Biochemist: The target is 2-dehydro-3-deoxy-6-phosphogalactonate aldolase from Pseudomonadota.

Target sequence: MIDLTAALAENPLIAILRGLAPENARPVSDVLFDAGFRIIEVPLNSPDPLESIAQIVAKHGVQAIVGAGTVLTTDQVGAVADAGGRIIVSPNMNPDVGRAAVARGLYWCPGVMTPSEAFTALDIGASVLKFFPAEMVPPAAIAAMRAVLPADAVVAAVGGITPDTMASYHAAGADGYGLGSALFKPSYTLDDIDRRARAFTSVLEELG

Starting minibinder: MDEAYRRFFDNLERQAESGEGGAQARAILELREFFRERYGSDDPAAFFDYLEDLDADEYRDFLDALAAR

Structural biologist: All structures and outcomes here are computed predictions, and real binding may differ.

Biochemist: The first trial changes the binder's Ala4 to Arg, Gln15 to Arg and Ala23 to Ser. Is it worth pursuing?

Structural biologist: No, it is predicted to bind worse. Originally, Ala4 rests against target Leu72 and Gln15 hydrogen-bonds to the backbone of target Met93. Long, charged arginines may fit poorly there, but the variant cannot be placed reliably, so the cause is unclear. The starting design remains the incumbent.

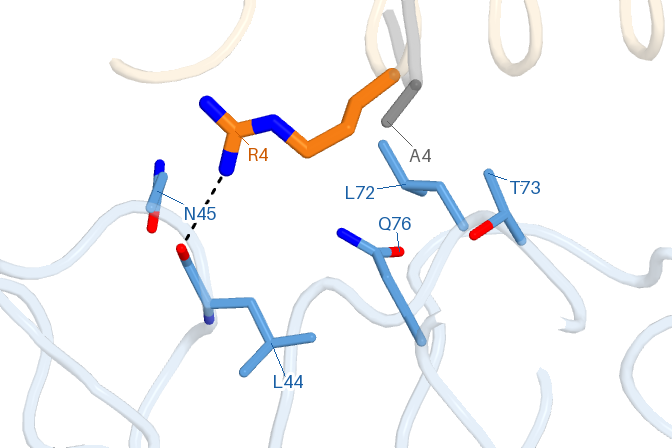
Ala4 to Arg near target Leu72 and Thr73, with the old side chain gray, the new orange and target residues blue. The close-ups each come from a single predicted structure, whose polar contacts are dashed; the text follows the consensus of the predictions, so the two can differ.

Biochemist: Is the binder worse after Arg7 to Glu and Asp49 to Ala?

Structural biologist: No, predicted binding improves, and both carry forward. Arg7 only grazes target Thr73 and Asp75, whereas Glu7 settles against Thr73. Ala49 gives up a hydrogen bond to target Asn45. These contacts don't readily explain the gain.

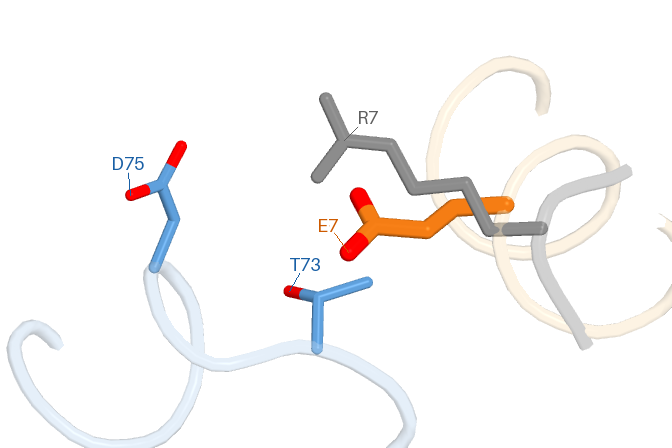
Arg7 to Glu beside target Thr73 and Asp75.

Biochemist: Do Glu7 to Arg and Glu52 to Tyr raise, lower or preserve binding?

Structural biologist: They lower it in the prediction. Arg7 gains a salt bridge to target Asp75, but Tyr52, lying against target Arg18 and Phe132, loses glutamate's bridge to Arg18. That charge pair may be the more valuable one.

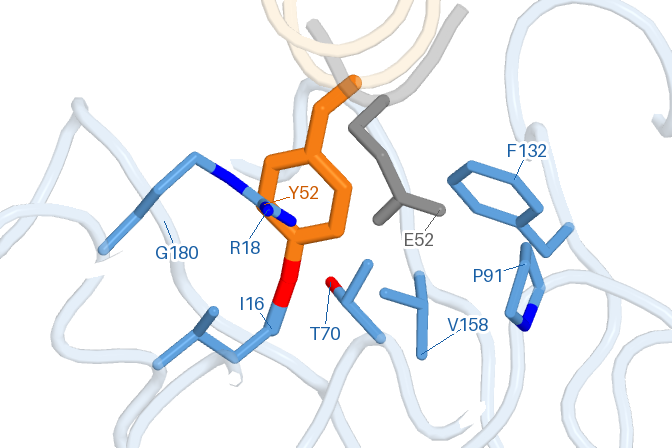
Glu52 to Tyr near target Arg18 and Phe132.

Biochemist: Summarise what Tyr59 to Phe does.

Structural biologist: Expected binding is about the same, so Tyr59 stays. Either ring lies against target Glu135 and Met136, suggesting the hydroxyl adds little.

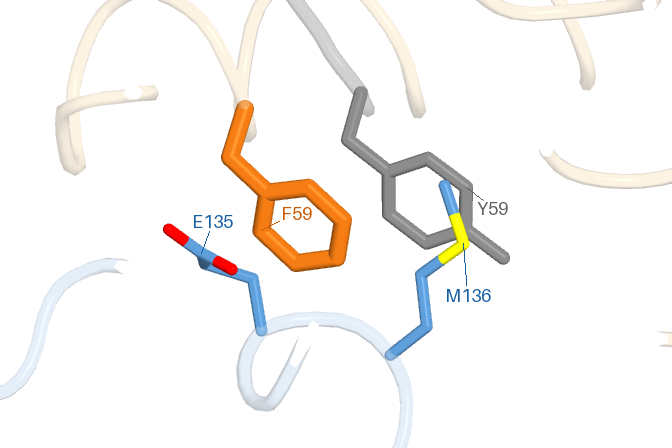
Tyr59 to Phe beside target Glu135 and Met136.

Biochemist: Is Ala23 to Gln worth pursuing?

Structural biologist: Yes, it is predicted to bind better and becomes the incumbent. Alanine hardly reaches the target, while Gln23 meets target Thr114 and makes a backbone hydrogen bond to target Glu117. Binder Ala4 and Leu12 also gain packing, so the first two helices may sit more snugly.

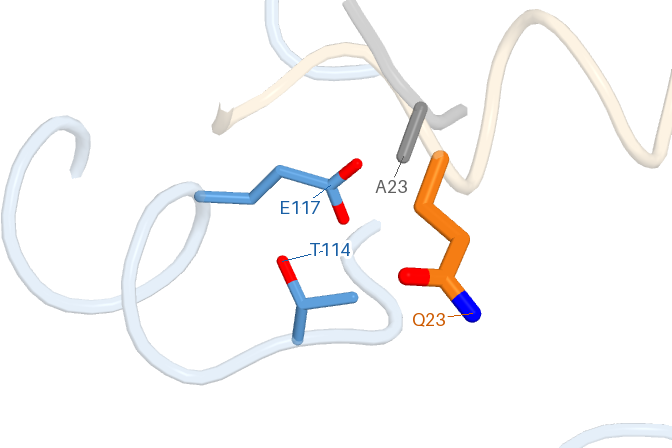
Ala23 to Gln beside target Thr114 and Glu117.

Biochemist: With Phe8 to Lys and Glu52 to Pro, is the binder worse than the incumbent?

Structural biologist: Yes, far worse by prediction, with no dependable placement. In the incumbent, Phe8 covers target Leu72, Pro91 and Asn92, and Glu52 pairs with target Arg18. Lysine brings charge to a largely nonpolar patch, while proline removes the acid and may disrupt the third helix. Either could be responsible.

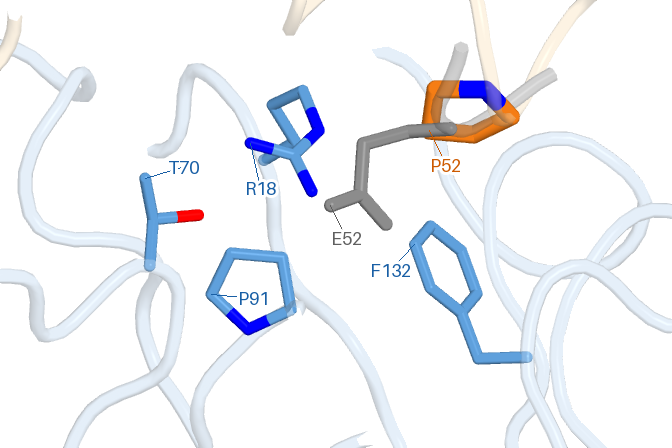
Glu52 to Pro, laid onto the earlier design's pose, near target Arg18 and Phe132.

Biochemist: Which way, if any, do Leu12 to Tyr and Gln24 to Met move binding?

Structural biologist: Predicted binding falls sharply. Gln24 hydrogen-bonds to the target backbone at Pro91, Gly111 and Phe132, which methionine's side chain cannot replicate. Met24 lies against target Met113, Thr114 and Met136, Tyr12 loses leucine's contact with target Asn92, and the binder shifts. The lost bonds are a plausible cause, though neither substitution is isolated.

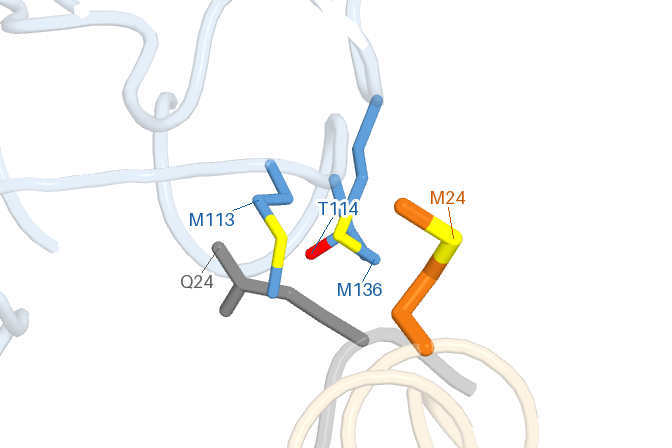
Gln24 to Met near target Met113, Thr114 and Met136, with the old binder laid onto the new pose.

Biochemist: What is the consequence of Glu30 to Gln and Ala45 to Thr?

Structural biologist: Enhanced binding is predicted, and both are kept. Thr45 reaches target Asn45, where alanine makes no lasting contact, while position 30 stays off the interface. Binder Glu52 also gains packing with target Ile16 and a bond between its backbone and that of target Gly160, so the benefit may be partly indirect.

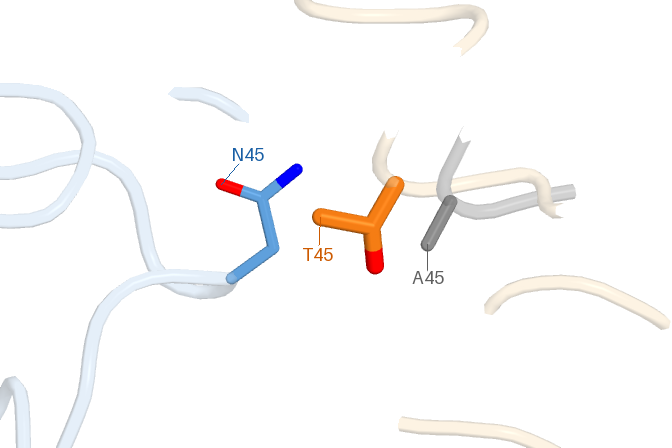
Ala45 to Thr beside target Asn45.

Biochemist: Is the trial with Glu20 to Pro and Arg60 to Asp worth following up?

Structural biologist: Not for binding, which is modelled as essentially unchanged. Glu20 only brushes target Thr114 and Ser116, and neither proline nor either residue at 60 holds a contact, so there seems little to lose. The incumbent stands.

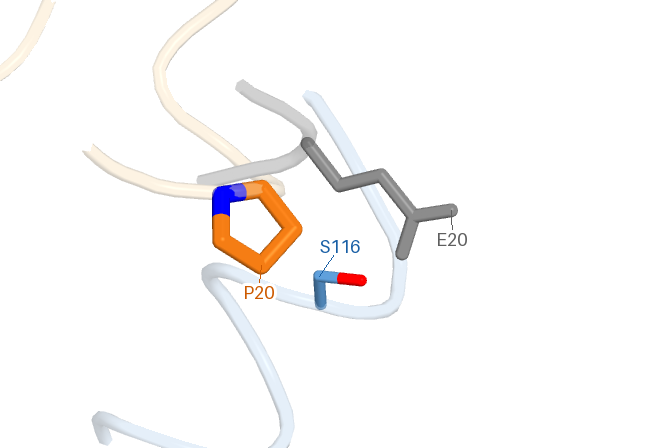
Glu20 to Pro near target Ser116.

Biochemist: Do Gly21 to Leu, Gln23 to Ser and Arg60 to Asp make a worse binder?

Structural biologist: No, it is predicted to bind better, and all three carry forward. Leu21 lays a side chain against target Ser116 and Glu117, where glycine has none to offer. Ser23 loses the packing with target Thr114 but keeps the backbone bond to Glu117, and Asp60 holds no contact. Leucine's added surface may help, though its share can't be separated.

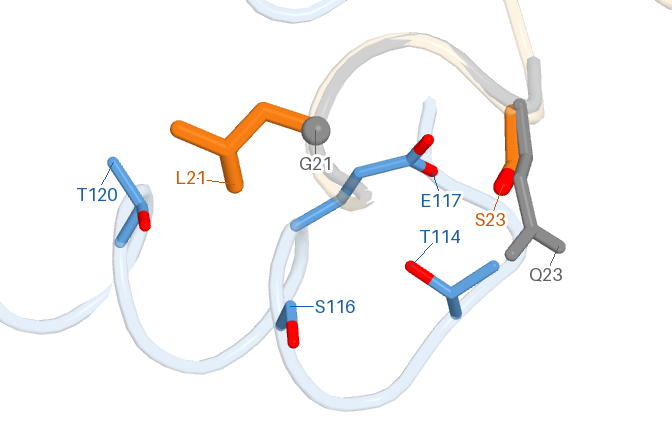
Gln23 to Ser and Gly21 to Leu near target Thr114, Ser116 and Glu117.

Biochemist: Do Glu7 to His, Gln15 to Ser and Leu51 to Met raise, lower or preserve binding?

Structural biologist: They lower predicted binding greatly. His7 still meets target Thr73, and Met51 keeps target Phe132 while adding Pro133. Ser15, however, loses glutamine's hydrogen bonds to target Asn92 and Met93, probably because it is too short. The binder's second helix sheds contacts too.

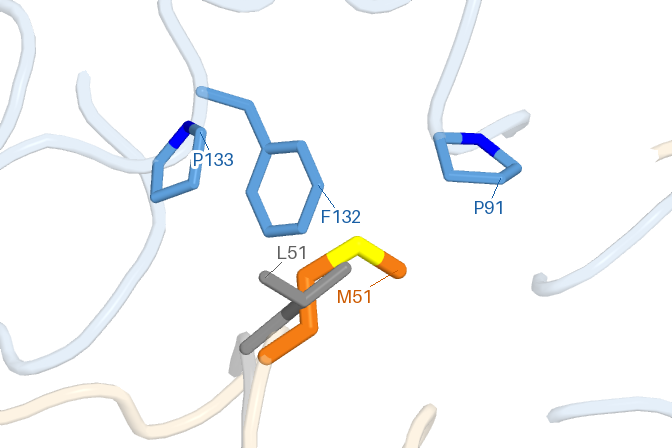
Leu51 to Met near target Pro91, Phe132 and Pro133.

Biochemist: Sum up Ala27 to Phe, Glu52 to Ser and Leu54 to Lys.

Structural biologist: Much reduced binding is expected. Ser52 trades the salt bridge to target Arg18 for a hydrogen bond and loses target Ile16, Gly160 and Gly180. Lys54 only skims target Pro133 and Glu135, where leucine sits closely. Phe27 adds contact with Pro133, but any benefit appears outweighed.

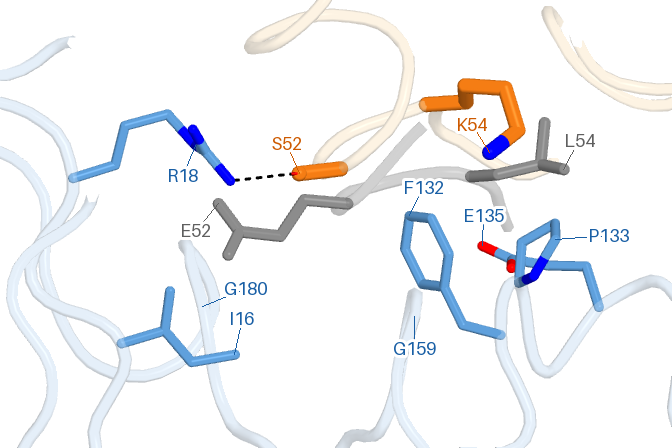
Glu52 to Ser and Leu54 to Lys near target Arg18, Pro133 and Glu135.

Biochemist: Are Tyr5 to Trp, Asn11 to Leu and Asp53 to Asn worth pursuing?

Structural biologist: No, predicted binding is far worse. Trp5 keeps contact with target Leu72 but loses tyrosine's hydrogen bond to target Asn45. Leu11 gains packing with target Asn94, while binder Gln15 and Gln24 lose contacts with target Asn92. Asn53 retains the bonds to target Ser181 but lacks the charge. No single cause stands out.

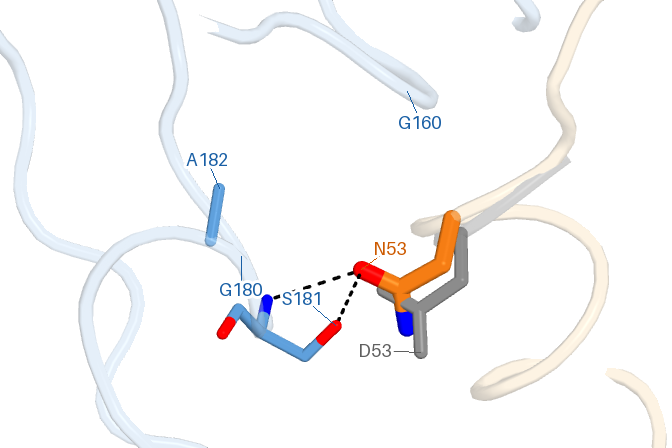
Asp53 to Asn near target Gly180 and Ser181.

Biochemist: Is the binder worse than the incumbent after Glu52 to Tyr and Leu54 to Ala?

Structural biologist: Yes, it is computed to bind worse. Tyr52 again touches target Arg18 and Phe132 without a salt bridge, and the small Ala54 gives up leucine's packing against target Pro133 and Glu135. Both losses could matter.

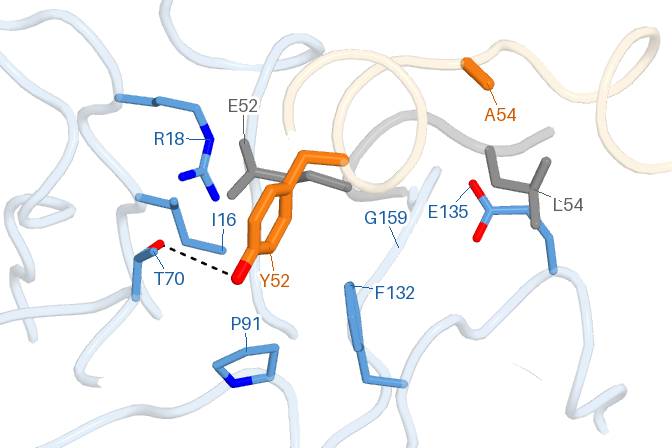
Glu52 to Tyr and Leu54 to Ala near target Arg18, Phe132 and Glu135.

Biochemist: Does binding rise, fall or hold with Glu7 to Asp and Gln24 to Glu?

Structural biologist: It falls steeply in the prediction. The shorter Asp7 loses target Thr73. Glu24 lacks glutamine's hydrogen-bond donor, loses the bonds to the target backbone at Pro91 and Phe132, and brings a negative charge close to target Glu117, which probably repels it.

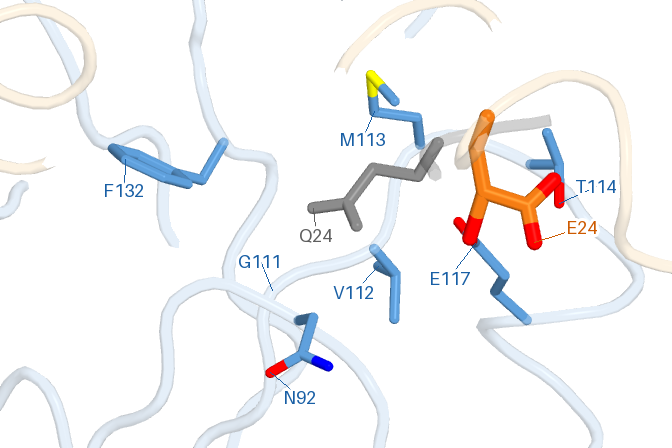
Gln24 to Glu near target Met113, Glu117 and Phe132.

Biochemist: What is the effect of Leu12 to Met and Leu21 to Tyr?

Structural biologist: Reduced binding is predicted. Met12 meets target Asn92 more fully than leucine does. Tyr21 keeps target Glu117 but leaves Ser116 for Met93 and Pro95, and binder Glu20 loses its hydrogen bond to target Ser116. The new contacts may not repay those losses.

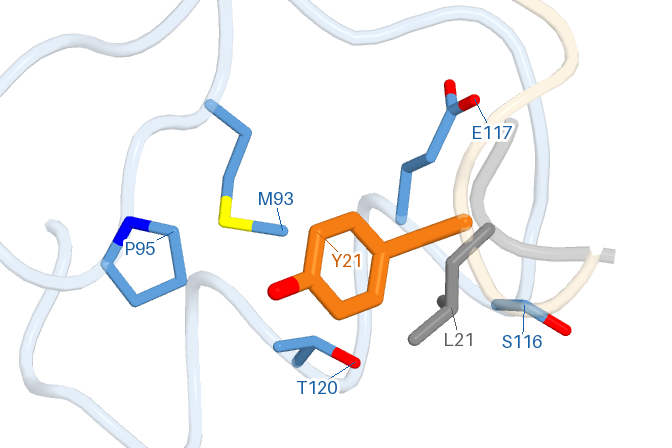
Leu21 to Tyr near target Met93, Pro95, Ser116 and Glu117.

Biochemist: Which design is best overall?

Structural biologist: The one from the tenth trial, predicted to bind far better than the start, with a confidently modelled interface. It carries Arg7 to Glu, Gly21 to Leu, Ala23 to Ser, Glu30 to Gln, Ala45 to Thr, Asp49 to Ala and Arg60 to Asp.

Final sequence: MDEAYREFFDNLERQAESGELGSQARAILQLREFFRERYGSDDPTAFFAYLEDLDADEYDDFLDALAAR

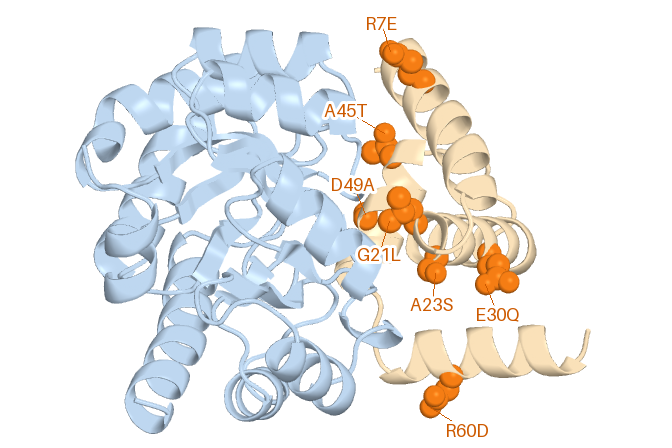
The final complex, with the target pale blue, the binder pale orange and side chains that differ from the start as orange spheres.

Biochemist: What does this target want from a binder?

Structural biologist: The predictions favor glutamines at binder positions 15 and 24 to bond with the target backbone, and glutamate at 52 to pair with target Arg18. Around these, they favor Tyr5 and Phe8 against target Leu72, Leu21 against target Ser116 and Glu117, and Leu54 against target Pro133. Position 23 makes its backbone bond with glutamine or serine, and 59 accepts tyrosine or phenylalanine.

Designs fare worse in the predictions when they remove the acid at 52, put an acid or methionine at 24, shorten 15, or place lysine at 8 or 54. Most substitutions come in groups, so these preferences for individual positions remain inferences.